# Design review: a minibinder for a Cryptobacteroides polymer-forming cytoskeletal protein

The surface covered by this binder is a stretch of β-strands and adjoining loops on a polymer-forming cytoskeletal protein from Cryptobacteroides. It offers backbone groups available for hydrogen bonding, with hydrophobic side chains interspersed among charged and polar ones.

Target sequence: MAKIEQAANVNLVSRISAGTYFKGEIVSPNDLRIDGKFDGSIISEGKVVIGESAEVNARIVCVNADVWGKTRGSFVVKDIMAIKSDCAVEGELKVRRLIVELGASFNGTCKMISEQEYDKAASEMVQSGEKPRAAAPQNPKKE

Starting binder, 64 residues: NVLPPKNFSEYFKMMAEKFEKELKKEYGLEDLEVEAVVFEYKDGYLHFTHHFSNGKPYTKKVPA

Folding the sequences together gives this model.
């Protein structure tokens, strides 16, 4: 009954090393570690770790987040976001539980969300990233 | 529809500091440091759980 994960996908972690600047969108079913400079969007079905040397400006959707480095943007986190000592986070957070360590700096808003609210917030952020045009909705066409 | 910026970070810092002082005096923890504060909404209350350097957690609750 218990199903062992496919061998190729077990314990995979995607990493962006210090010194790398990445601009774009990452979509991953796996955990992600960022130690470099990142601008864009991150969509992970796992844990996102932002390392101490990282500078991240992004919209982030994930299950858990550990933030050690400078981060600005919007977070939608299904479970726990931890803001580690002496790191700076600026922006909008939607999380179930927030951990703030001694010396951490956070400036912005935080909304506590349920699991059902997470699904909606995550979908909304993904759609916003794909279509950065004006907020006006598009109507279906008629022949 | 304009939502004013929330001062949530200022509110959190103020309340976390207030509860830290109260807990230190109540339990005699003045020589210890708070390593983390866990913030959670549950059952209409905002929970502030302070984890001190002795490994013990203490919780204060505020109506949301």
């Amino acid at each position: 009954m218990a199903k062992i994960e496919q061998a190729a996908n077990v314990n995979l972690v995607s990493r962006i090393s210090a010194g790398t600047y990445f601009k774009g969108e990452i979509v991953s079913p796996n955990d992600l570690r960022i130690d470099g400079k990142f601008d864009g969007s991150i969509i992970s079905e796992g844990k996102v770790v932002i390392g101490e040397s990282a500078e991240v400006n992004a919209r982030i959707v994930c299950v858990n987040a550990d933030v050690w480095g400078k981060t600005r943007g919007s977070f939608v986190v299904k479970d726990i976001m931890a803001i580690k000592s002496d790191c700076a986070v600026e922006g909008e957070l939607k999380v179930r539980r927030l951990i703030v360590e001694l010396g951490a700096s956070f400036n912005g808003t935080c909304k506590m969300i349920s699991e059902q609210e997470y699904d909606k917030a995550a979908s909304e952020m993904v759609q916003s990233g794909e279509k950065p045009r004006a907020a006006a909705p598009q109507n279906p066409k008629k022949e | 529809n304009v939502l004013p910026p929330k001062n949530f970070s200022e509110y959190f810092k103020m309340m976390a500091e207030k509860f830290e002082k109260e807990l230190k005096k109540e339990y005699g923890l003045e020589d210890l440091e708070v390593e983390a504060v866990v913030f959670e909404y549950k059952d209409g209350y905002l929970h502030f759980t302070h984890h001190f350097s002795n490994g013990k957690p203490y919780t204060k609750k505020v109506p949301a």

In the starting design, the binder's first strand pairs with the target through backbone hydrogen bonds from Glu35, Val37 and Phe39 to target Leu102, Val100 and Leu98, respectively. The binder's first helix and the loop before it cover target Val100, Phe106 and Cys110. Every change is made to the binder, on the best sequence so far, called the working design, and all residues numbered 96 or higher belong to the target. The structures and binding effects described here are all computed, and none has been measured.

## Round 1: Ala36→Val

The predicted affinity with Ala36→Val trails that of the starting design. Ala36 sits in the pairing strand and rests against target Glu101. The valine variant cannot be placed reliably on the target, so crowding by the branched side chain is only a possible explanation. Alanine stays.

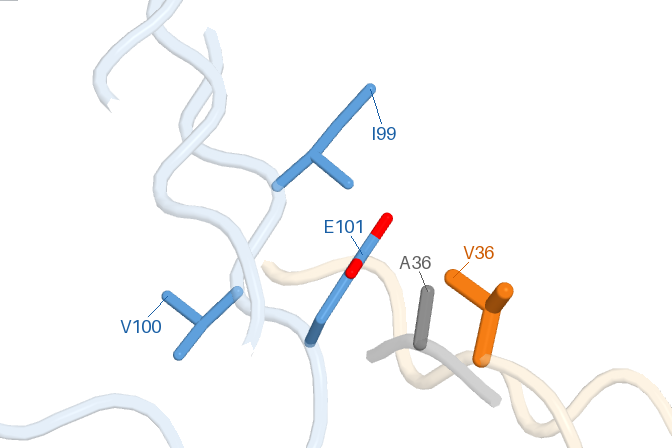
Ala36→Val beside target Ile99, Val100 and Glu101, with the old side chain in gray, the new one in orange and target residues in blue. The close-ups each come from a single predicted structure, whose polar contacts are dashed; a bond that most other predictions lack is treated as absent in the text.

## Round 2: Phe12→Ala

For Phe12→Ala, the model gives greatly impaired binding. Phe12 reaches from the helix to target Val100, and the alanine variant has no dependable bound structure. Removing the ring probably takes away hydrophobic packing that seats the helix, and the change is dropped.

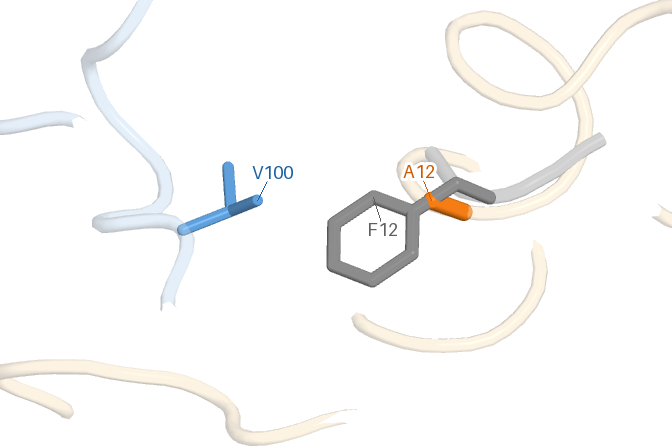
Phe12→Ala with target Val100.

## Round 3: Val34→Trp

When binding is computed for Val34→Trp, the result is a loss relative to the working design. Val34, in the loop before the pairing strand, only grazes target Leu102. Tryptophan may be too large for this spot, although the variant's placement is too uncertain to show it. Valine is retained.

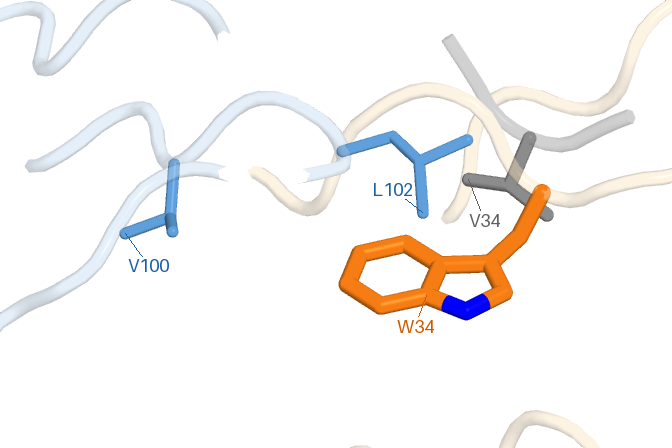
Val34→Trp near target Val100 and Leu102.

## Round 4: Glu33→Leu

The affinity expected from Glu33→Leu roughly equals that of the working design. The loop glutamate brushes target Leu102, while leucine makes no lasting contact. Elsewhere, binder Asn7 gains a hydrogen bond to target Asn107, and binder Phe8 a backbone hydrogen bond with target Gly108. These bring no net advantage, and Glu33 stays.

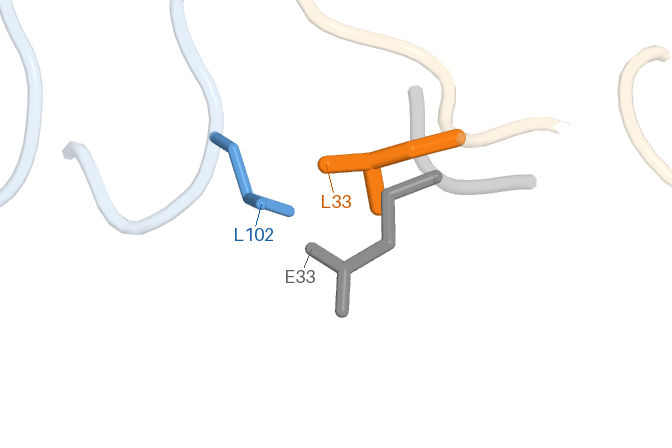
Glu33→Leu with target Leu102.

## Round 5: Val38→Tyr

Modelling Val38→Tyr yields severely weakened binding. Val38 lies in the pairing strand against target Arg97 and Ile99, and no trustworthy complex emerges with tyrosine. A compact, β-branched residue suits a strand and plausibly fits these neighbours better than a long aromatic one. The change is set aside.

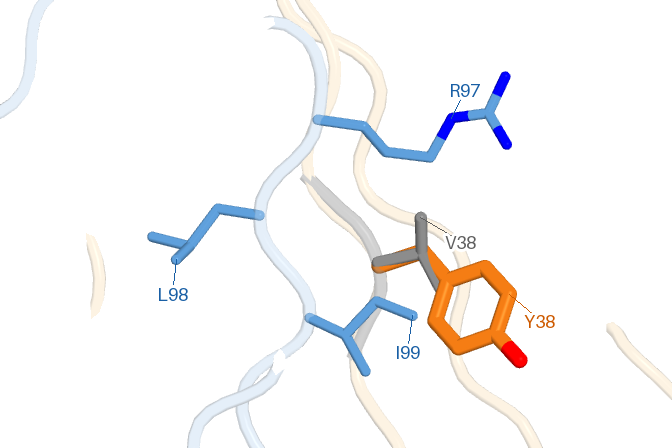
Val38→Tyr, with the variant laid onto the earlier design's pose, beside target Arg97, Leu98 and Ile99.

## Round 6: Tyr41→Glu

For the Tyr41→Glu variant, the binding prediction is a gain over the working design. Both side chains lie against target Met112 from the first strand, so the contacts do not explain the difference. Glutamate can pack through its methylene groups, and its charge may suit a target segment that carries Arg96 and Arg97. Glu41 is carried forward.

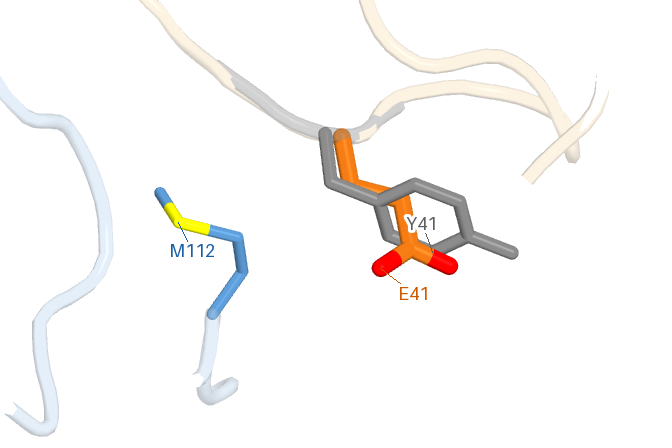
Tyr41→Glu with target Met112.

## Round 7: Phe39→Leu

The predicted affinity conferred by Phe39→Leu far exceeds that of the working design. Leucine keeps both the backbone hydrogen bond with target Leu98 and the packing against target Met112, while neighbouring binder Glu40 gains a salt bridge with target Arg96. A smaller hydrophobic side chain may let this part of the strand settle into a better position. Leu39 joins Glu41 in the working design.

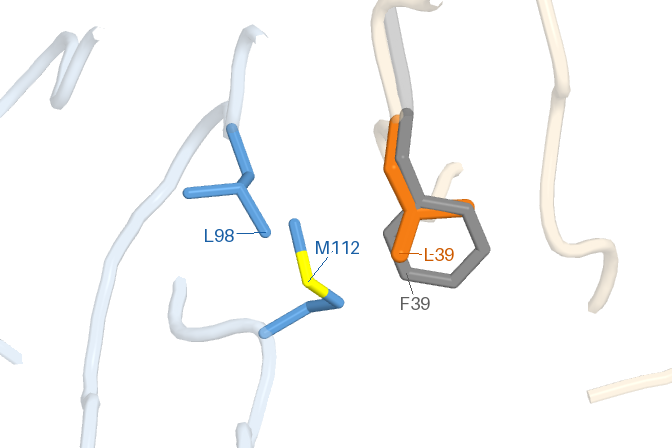
Phe39→Leu beside target Leu98 and Met112.

## Round 8: Ser9→Leu

The model returns much poorer binding for Ser9→Leu. In the working design, Ser9 at the start of the helix touches target Phe106 and hydrogen-bonds to the backbone of Phe106 and Gly108. Leucine lies against Phe106 and Asn107 but has no hydroxyl to make those bonds, and its added bulk appears to be a poor substitute. Serine stays.

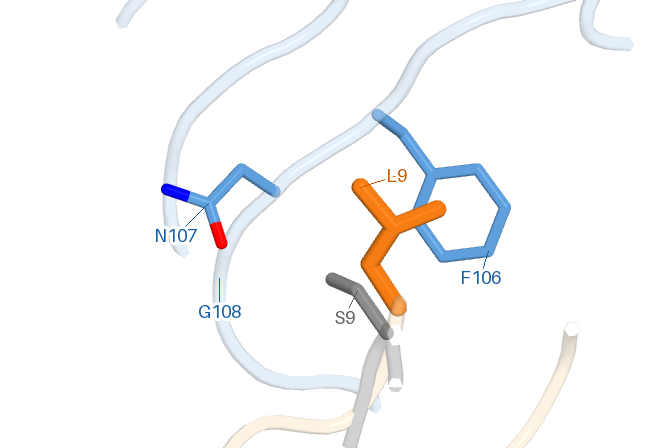
Ser9→Leu with target Phe106, Asn107 and Gly108.

## Round 9: Asn1→Gln

Computed binding for Asn1→Gln comes out about level with the working design. Neither amide holds a contact with the target from the binder's N-terminus, which fits the neutral result. Asn1 is kept.

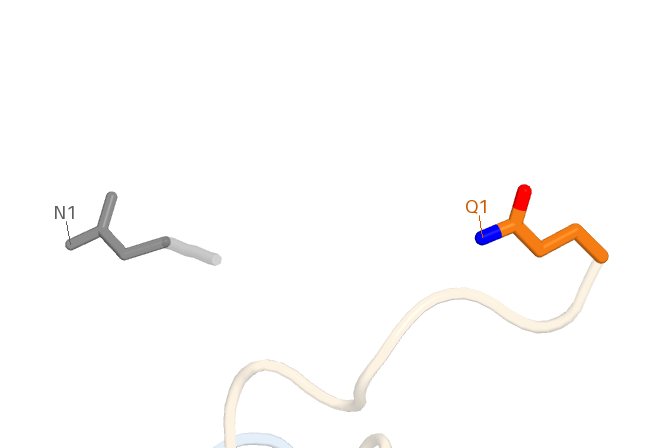
Asn1→Gln, with the old binder laid onto the new pose and no target residue close enough to draw.

## Round 10: Phe12→Leu

With Phe12→Leu, predicted affinity falls far below that of the working design. The contact with target Val100 disappears, leucine finds no stable replacement, and binder Ser9 loses its hydrogen bond to the target Phe106 backbone. New packing of binder Leu39 on target Leu98, and of binder Leu46 on target Met112, does not compensate. Together with the alanine result, this suggests that the helix needs the ring's size and reach. Phe12 remains.

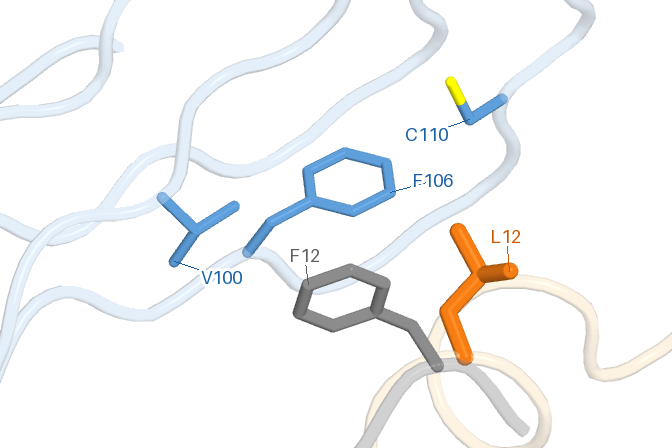
Phe12→Leu near target Val100, Phe106 and Cys110.

## Round 11: Ala36→Val

Modelled again, now alongside Leu39 and Glu41, Ala36→Val impairs binding. This time there is a bound structure to inspect, and valine rests on target Glu101 just as alanine does. The contacts leave the loss unexplained, but it recurs in two backgrounds. Alanine is retained.

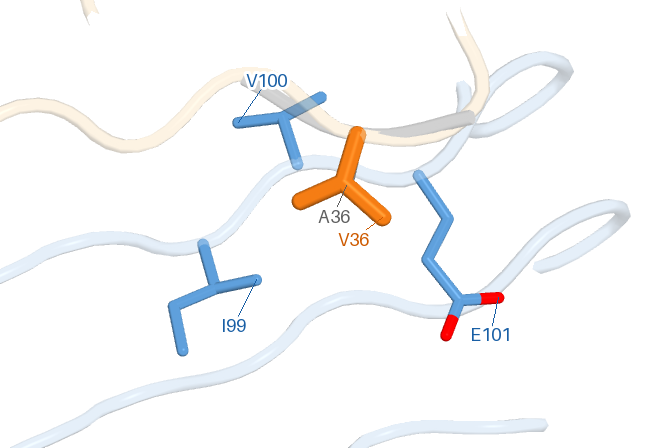
Ala36→Val with target Ile99, Val100 and Glu101.

## Round 12: Glu41→Leu

The binding calculation for Glu41→Leu shows a loss against the working design. Leucine still meets target Met112, but target Arg97 loses both its packing with binder Val38 and its salt bridge with binder Glu40. The charge at position 41 may help hold the strand near that arginine, even without a salt bridge of its own. Glu41 stays.

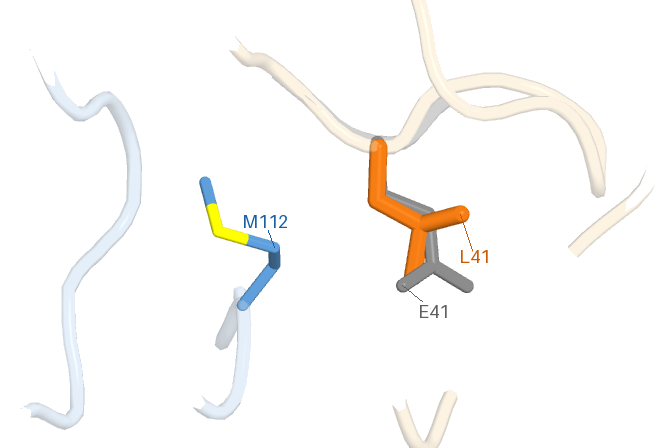
Glu41→Leu beside target Met112.

## Round 13: Ala36→Gly

The affinity predicted for Ala36→Gly trails the working design's by a wide margin. Without the methyl group that rests on target Glu101, the residue only skims Val100 and Glu101. Binder Val34 gains packing on target Leu102, but the Glu35 backbone bond to Leu102 and the Glu40 salt bridge to Arg96 both go. Glycine's flexibility probably loosens the pairing strand, and the change is not kept.

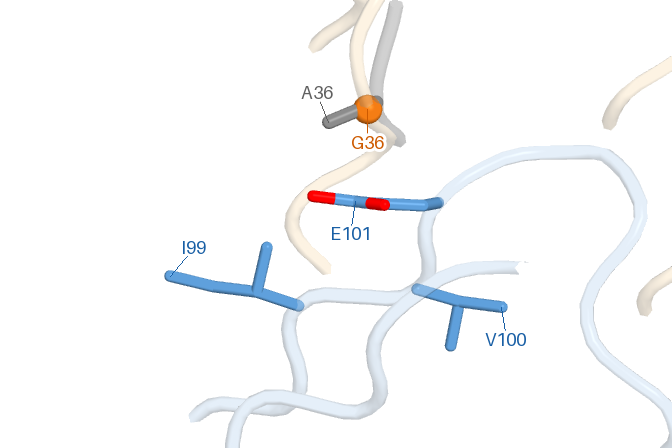
Ala36→Gly near target Ile99, Val100 and Glu101.

## Round 14: Phe8→Tyr

For Phe8→Tyr, the model indicates weaker binding. Phe8, in the loop before the helix, lies against target Phe106, Thr109 and Cys110, and tyrosine keeps only the latter two. Accommodating the added hydroxyl may shift the ring away from Phe106. The working design is unchanged.

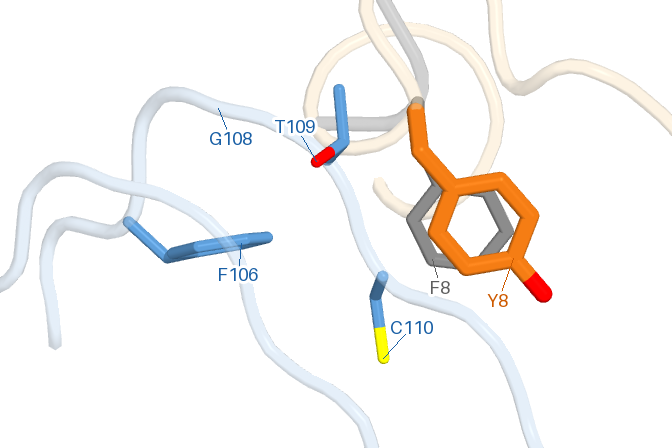
Phe8→Tyr with target Phe106, Gly108, Thr109 and Cys110.

## Round 15: Leu39→His

When binding is computed for Leu39→His, the result is a large loss relative to the working design. Histidine preserves the backbone bond with target Leu98 and the contact with Met112, but binder Glu40 loses its salt bridge to target Arg96. That bridge is also absent with phenylalanine here, which suggests that an aliphatic side chain positions the strand better than either ring. Leu39 stays.

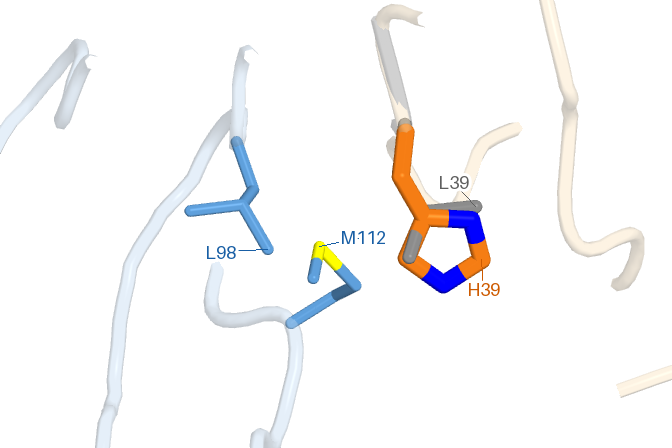
Leu39→His beside target Leu98 and Met112.

## Round 16: Glu41→Tyr

Expected affinity with Glu41→Tyr lies far below that of the working design. Restoring the starting residue preserves the contact with target Met112, so packing partners offer no explanation. Glutamate outperforms both tyrosine and leucine here, consistent with a benefit from its charge or polarity, and it is retained.

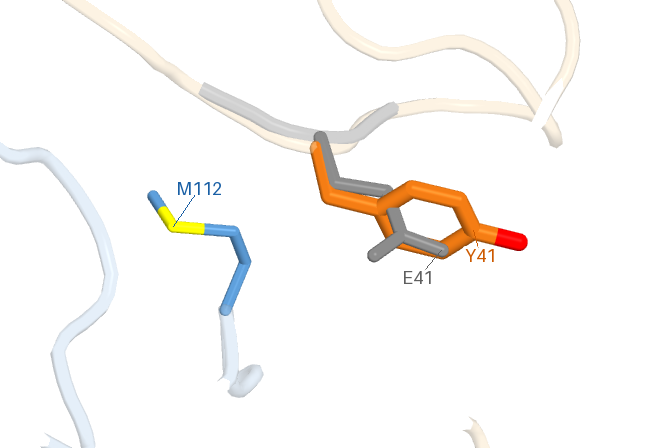
Glu41→Tyr with target Met112.

## Round 17: Val2→His

The model shows essentially unaltered binding for Val2→His. Neither residue engages the target consistently from the N-terminal loop, so the difference in chemistry probably has little to act on. Val2 is kept.

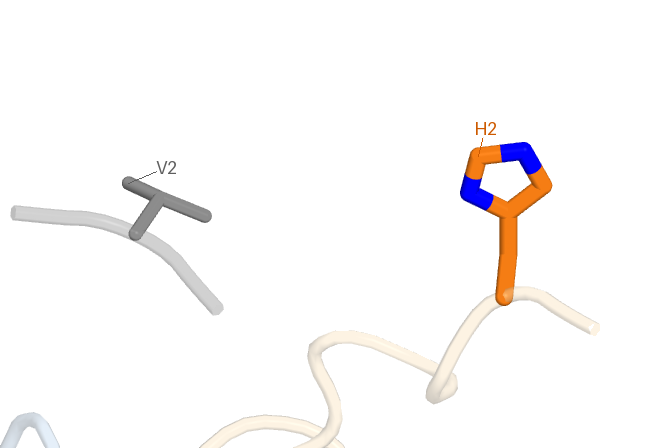
Val2→His, with the old binder laid onto the new pose and no target residue near enough to be shown.

## Round 18: Phe8→Gln

For Phe8→Gln, the binding prediction is a gain over the working design. Glutamine gives up the ring's packing on target Phe106, Thr109 and Cys110, making only glancing contact with Gly108 and Thr109. Around it, binder Asn7 gains a backbone hydrogen bond with target Cys110, binder Phe12 switches from Val100 to Cys110, and binder Leu39 gains packing on Leu98. Removing the ring may let the loop backbone and helix approach Cys110, a benefit that tyrosine would not offer. Gln8 is adopted.

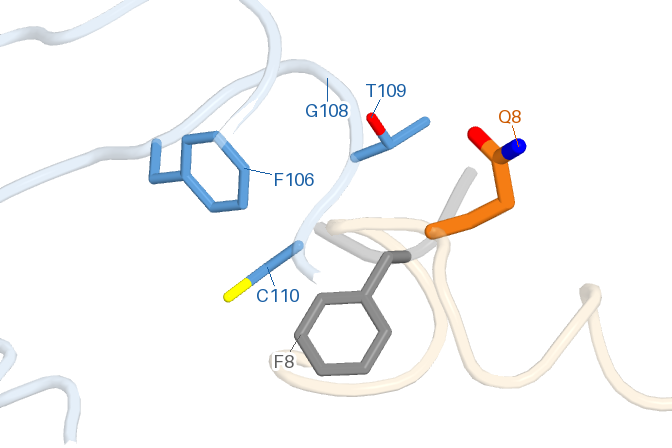
Phe8→Gln near target Phe106, Gly108, Thr109 and Cys110.

## The design with Phe8→Gln/Phe39→Leu/Tyr41→Glu

The best design overall carries Phe8→Gln/Phe39→Leu/Tyr41→Glu. It is predicted to bind far better than the start, and its interface is modelled with confidence.

Final sequence: NVLPPKNQSEYFKMMAEKFEKELKKEYGLEDLEVEAVVLEEKDGYLHFTHHFSNGKPYTKKVPA

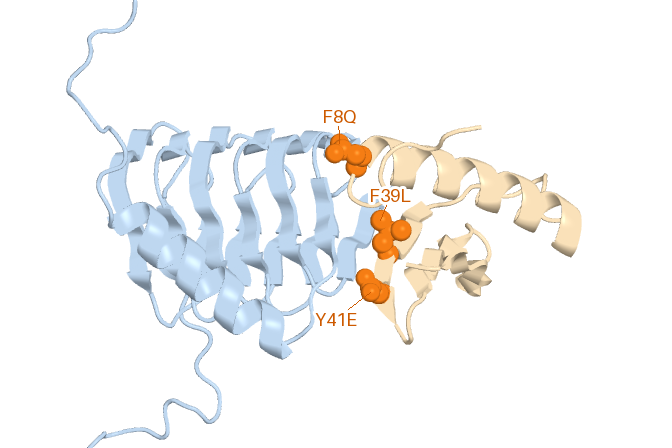
The whole final complex, with the target in pale blue, the binder in pale orange and the side chains that differ from the start as orange spheres.

## What this target wants from a binder

The predictions favor backbone pairing in two places. Binder Glu35, Val37 and Leu39 pair with target Leu102, Val100 and Leu98, while binder Asn7 and Ser9 pair with target Cys110 and Gly108. Several side chains seem to matter through how they position their neighbours, since outcomes can differ widely even when the changed residue keeps its partners.

Along the strand, the favored side chains are modest in size: alanine at 36 against target Glu101, valine at 38 against Arg97 and Ile99, and leucine at 39 against Leu98 and Met112. Acidic residues follow, with Glu40 bridging to target Arg96 and Arg97, and Glu41 joining binder Leu46 against target Met112. Predicted binding suffers with glycine or valine at 36, tyrosine at 38, phenylalanine or histidine at 39, and leucine or tyrosine at 41, as well as with tryptophan at loop position 34.

Around the helix, the predictions favor serine at 9 for its hydrogen bonds to the target backbone, and phenylalanine at 12 for hydrophobic packing. Leucine at either position, or alanine at 12, carries a large predicted cost. At position 8, glutamine is preferred to both aromatic residues tried, although it touches the target less. The substitutions tried at positions 1, 2 and 33 make little difference to computed binding.